Client: How can a small helical protein grip a site where exposed hydrophobic side chains lie among charged groups and bare backbone? The target is a predicted flavin-nucleotide-binding protein from Blastocatellia.

Target sequence: MIVPLSDEEARELLRRNKLARLGCITDKWPYVVPVNYIYDDGAVYLHSLPGMKINALRARPEACLQVDEIEDDRRWRSVIAFGHYEEIKDSRRSFYLNELLRHFPWLTPVESRIAFDAEPVPVIIFRIRIEELTGLKEE

Starting binder, 88 residues: SRAEEVARRVYRRTSLEELRRIAREEGLDLSDEEIEKRFLAVARYFFQIFAAGGDLSDDEIVDAIVEIGYGSFRSHLRWLAERRRREQ

Consultant: It has to cover the greasy patches without stranding polar groups away from water. This binder does so mainly with its third and fourth helices. All structures and effects on binding here are computed, not measured. Every mutation is in the binder, and each trial is compared with the template, the best design so far.

Client: Take A41K/I49L. A41 grazes target A115 and F116, while I49 rests against target L97, V121 and V123 and makes a backbone hydrogen bond to R93. What is the predicted effect on binding?

Consultant: Neutral, so the template stays. K41 only brushes target A115, and the new leucine keeps just V123. That suggests isoleucine's other contacts are dispensable, though the paired mutations could mask each other.

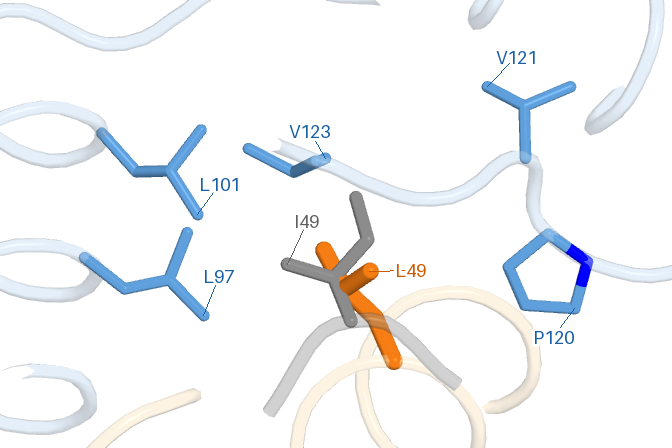
I49L near target L97, V121 and V123, with the old side chain gray, the new one orange and target residues blue. The close-ups each come from a single predicted structure, whose polar contacts are dashed; the text goes by what most predictions agree on, which may be fewer bonds.

Client: I49K replaces the same isoleucine. Should this variant bind worse than the template?

Consultant: Yes, it is predicted to, and it has no reliable placement on the target. Lysine would probably bring a charge among hydrophobic side chains, where shedding its water is costly.

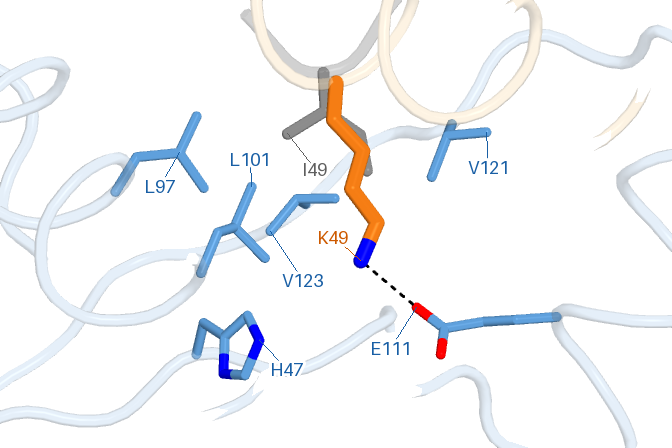
I49K with target L97, L101, V121 and V123.

Client: F46 lies against target L101 and L107. What does F46Y do to the modelled strength of the complex?

Consultant: Nothing notable, and it is not adopted. Tyrosine keeps both leucines and adds a hydrogen bond to the backbone of target P105. That bond may simply repay the cost of taking a hydroxyl out of water.

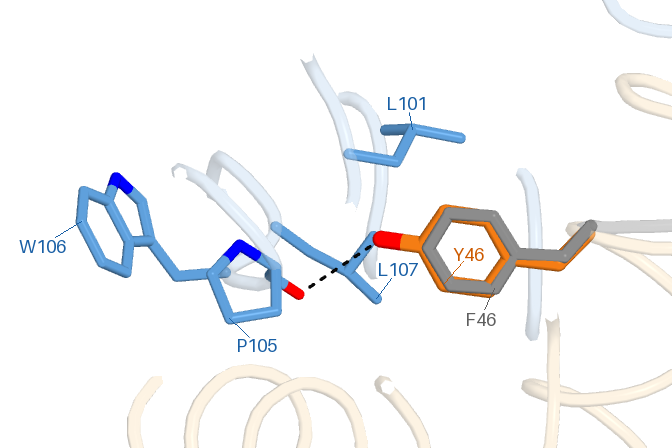
F46Y beside target L101, P105 and L107.

Client: Would Y45N/Q48E count as affinity-maturing? Y45 contacts target L107, I114, A115 and V121 and hydrogen-bonds to E111, while Q48 skims E119, P120 and V121.

Consultant: No, predicted affinity erodes sharply, and no dependable pose emerges. Asparagine cannot fill the ring's space, and the new glutamate might repel target E119. This trial cannot separate the two.

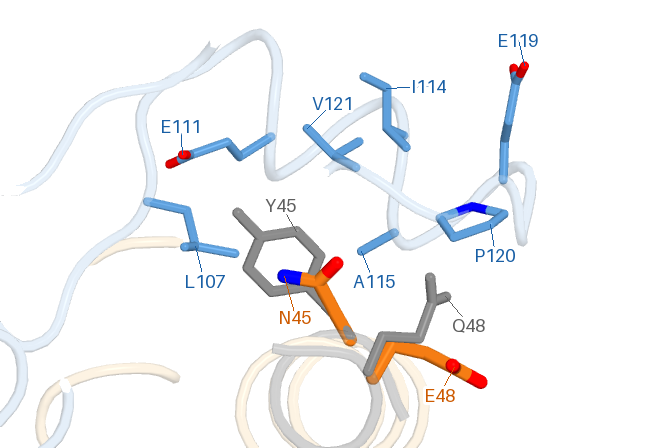
Y45N/Q48E with target L107, E111, I114, E119 and V121.

Client: S72 hydrogen-bonds to the backbone of target P105. Characterise the expected outcome of S72A.

Consultant: Impaired binding is expected, and the docking becomes uncertain. Alanine is serine without the hydroxyl, so a small polar group seems useful beside this target loop.

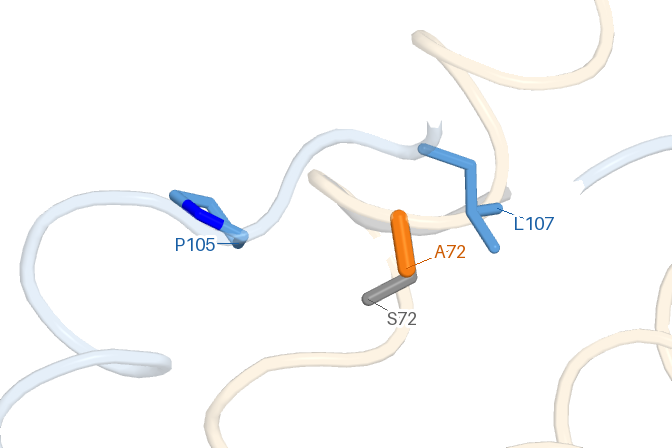
S72A next to target P105 and L107.

Client: In K37Y/Y45A, K37 has no lasting contact, whereas Y45 spans the patch around target E111. How does modelled recognition change?

Consultant: It worsens greatly, leaving no trustworthy pose. Cutting the ring back to a methyl group is the likelier cause, although K37Y may contribute.

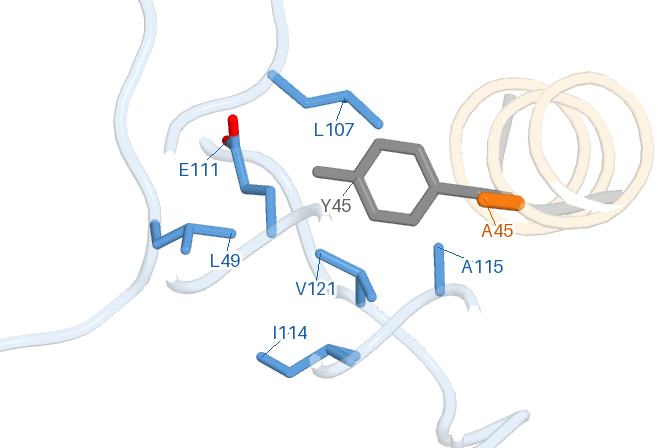
Y45A with target L107, E111, I114, A115 and V121.

Client: And Y45I alone, replacing that same tyrosine? What is its predicted effect?

Consultant: Negative, again without a settled pose. This isolates position 45, and being hydrophobic is apparently not enough. Isoleucine lacks tyrosine's reach, its flat face and its hydroxyl for target E111.

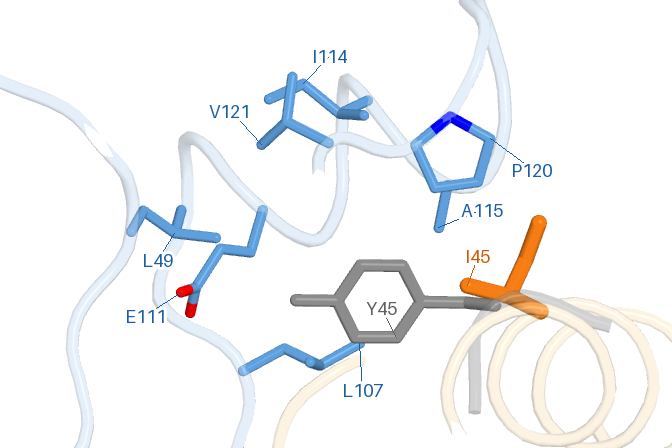
Y45I among target L107, E111, I114 and V121.

Client: G71, in helix 4, only just reaches target P105. Should G71P bind worse than the template?

Consultant: No, it is predicted to bind better, and it becomes the template. The new proline sits against target P105, offering nonpolar surface that glycine lacks. Proline often disrupts helices, but here its rigidity may help set the local shape.

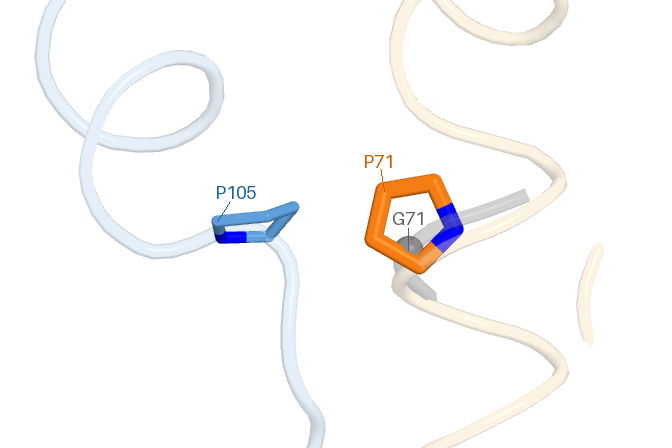
G71P beside target P105.

Client: On this template, A41 grazes target A115 and F116, and Q48 leans on P120. What does A41M/Q48Y do to the complex?

Consultant: It weakens it in the prediction. M41 now presses against target A115 and F116, Y48 keeps P120, and binder S72 regains its bond to the P105 backbone, which had faded in this template. However, binder R38 loses target F116, and binder W79 loses target R113. The extra bulk may displace existing contacts, though neither mutation can be singled out.

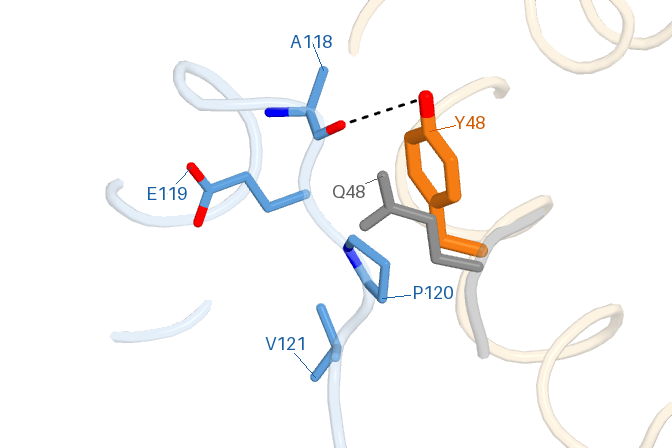
Q48Y near target E119, P120 and V121.

Client: Would F46L, replacing the ring against target L101 and L107, mature affinity?

Consultant: No, computed affinity falls. Leucine makes no stable contact, and although binder S72 bonds to the target P105 backbone and binder S75 meets target L107, this does not compensate. Since tyrosine is tolerated, the position seems to need an aromatic ring's reach.

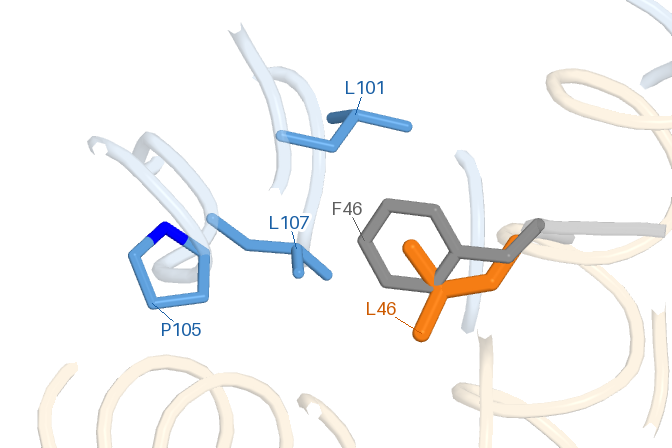
F46L with target L101, P105 and L107.

Client: G53, at the end of helix 3, lightly touches target R93. How would you characterise G53A?

Consultant: Binding is predicted to suffer. Alanine only brushes target R93 and S94. Binder S72 picks up its bond to target P105, but binder V42 loses target L107. The contacts offer no clear explanation; perhaps the helix end needs glycine's backbone freedom.

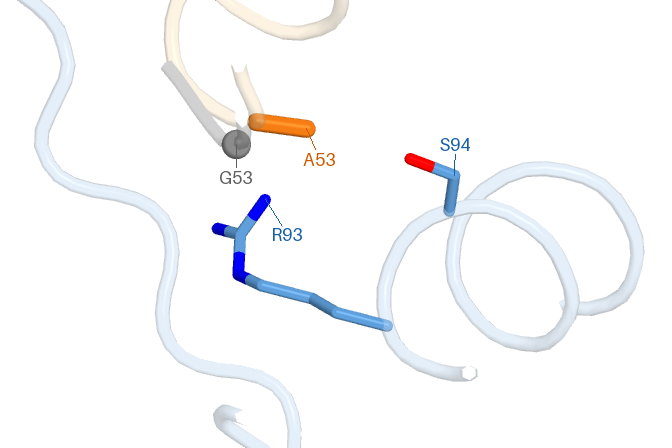
G53A near target R93 and S94.

Client: In this template, S72 makes only glancing contact with target P105 and L107. How does S72E alter recognition?

Consultant: Modelled recognition is far worse. The binder adopts a different pose, with E72 hydrogen-bonded to target Y31. A long, charged side chain probably cannot fit beside the original loop. Together with the alanine result, this suggests the position suits something both small and polar.

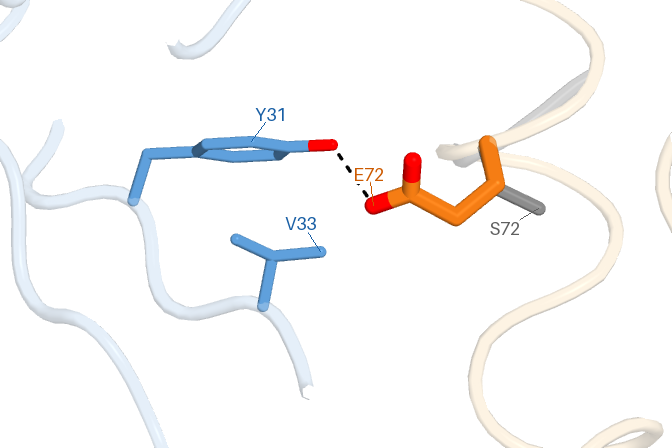
S72E with target Y31 and V33, the old binder laid onto the new pose.

Client: For A52F/I68V, A52 skims target R93, and I68 lies against target L101 and P105. What is the expected effect?

Consultant: Negative. F52 gains contact with target R93 and P122, while V68 keeps P105 but loses L101. Uncovering that leucine may cost more than the ring adds, or the ring itself may fit poorly.

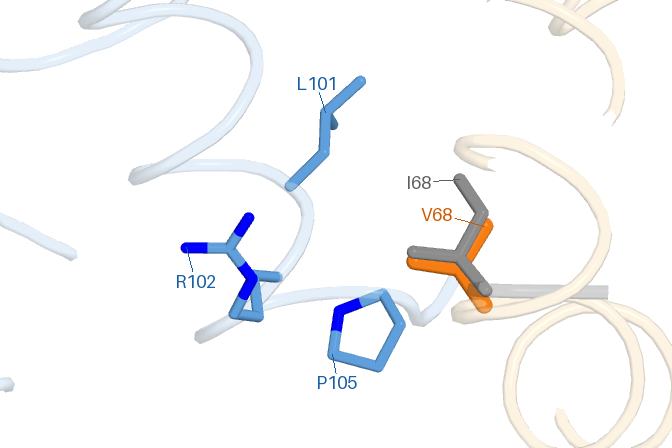
I68V beside target L101, R102 and P105.

Client: In F46Y/I49A, F46 contacts target L101 and L107, and I49 currently contacts L97 and V123. Should this bind worse than the template?

Consultant: No, the prediction is better binding, and both mutations join G71P in the template. Y46 keeps both leucines. A49 retains target V123 and makes a backbone hydrogen bond to R93, while binder S72 bonds to target P105, backbone to backbone. A smaller residue at 49 may let the helix settle closer. F46Y alone was neutral on the earlier template, but I49A is never tried alone, so the credit belongs to the pair.

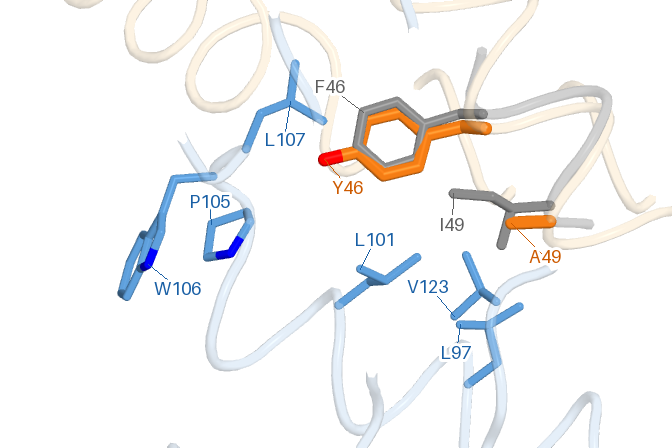
F46Y/I49A with target L97, L101, L107 and V123.

Client: K37 now rests against target F116. What does K37V do to the strength of the complex?

Consultant: Little changes in the prediction, so lysine stays. Valine also meets target F116, and binder A41 joins it there. Either side chain presumably offers enough nonpolar surface at this edge.

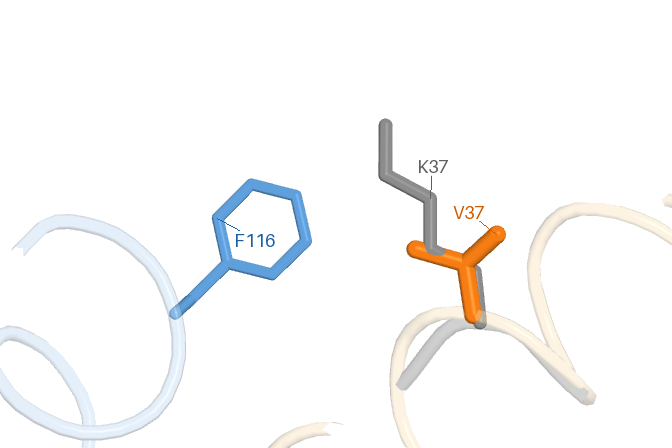
K37V next to target F116.

Client: L56, in the loop between the contacting helices, touches target S94. Is L56N affinity-maturing?

Consultant: No, predicted affinity stays flat, and the template is unchanged. Asparagine hydrogen-bonds to target S94, while binder K37 loses target F116. Swapping a nonpolar contact for a polar one looks like an even trade here.

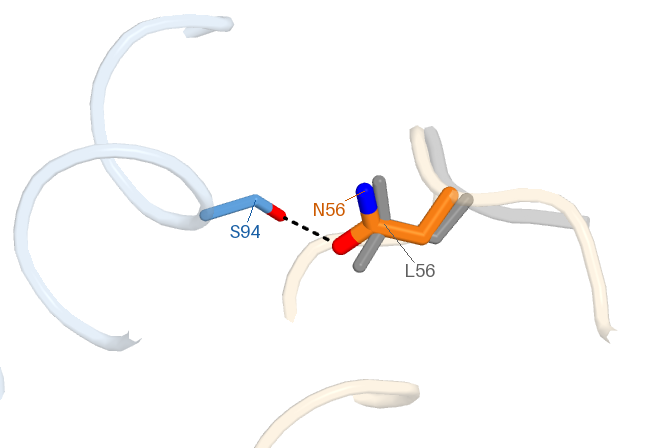
L56N beside target S94.

Client: R38 lies against target F116. Characterise the outcome of R38Q.

Consultant: Predicted binding is greatly improved, and the mutation is kept. Q38 still contacts target F116, so the telling changes are elsewhere. Binder K37 leaves that ring, binder W79 and R83 reach it, and binder H76 meets target L107. The shorter, uncharged glutamine may let helix 4 close around F116, perhaps also easing repulsion from nearby positive charges.

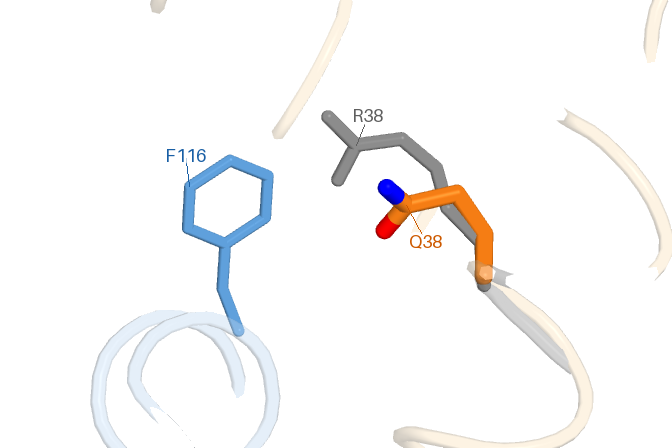
R38Q beside target F116.

Client: Which design comes out best overall?

Consultant: The one carrying R38Q/F46Y/I49A/G71P. It is predicted to bind far better than the start, with a confidently modelled interface.

Final sequence: SRAEEVARRVYRRTSLEELRRIAREEGLDLSDEEIEKQFLAVARYYFQAFAAGGDLSDDEIVDAIVEIGYPSFRSHLRWLAERRRREQ

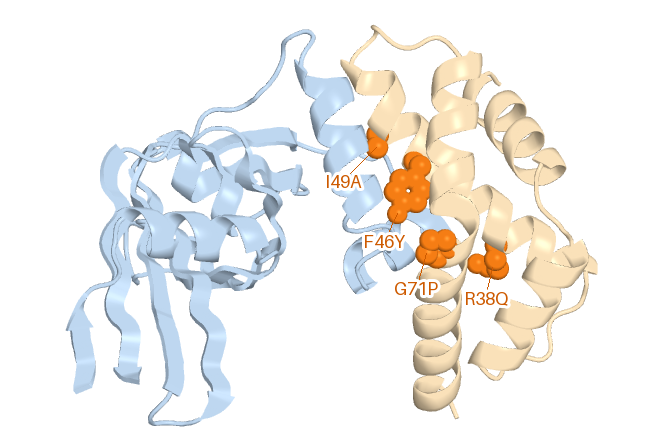
The final complex, with the target pale blue, the binder pale orange and side chains that differ from the start as orange spheres.

Client: So what does this target want from a binder?

Consultant: The predictions favor an aromatic core on helix 3: tyrosine at 45, covering target L107, I114, A115 and V121 while bonding to E111, and phenylalanine or tyrosine at 46, against target L101 and L107. Around it they favor alanine at 49, at least alongside Y46, and glycine at 53. By target P105, they favor proline at 71 and serine at 72. Glutamine at 38 is preferred to arginine, with binder H76, W79, L80 and R83 gathering around target F116.

Binder F50 against target L97 and L101, D55 bonded to target S94, E67 paired with target R102, and S75 bonded to the target L107 backbone also support the modelled interface, though no trial varies them. Positions 37 and 56 appear more forgiving.

The predictions argue against removing the rings at 45 or 46, placing lysine at 49, or putting glutamate or alanine at 72. They also discourage the paired changes that add bulk at 41 and 48, or enlarge 52 while trimming 68. On this surface, a new contact seems worthwhile only if the rest of the binder stays well seated.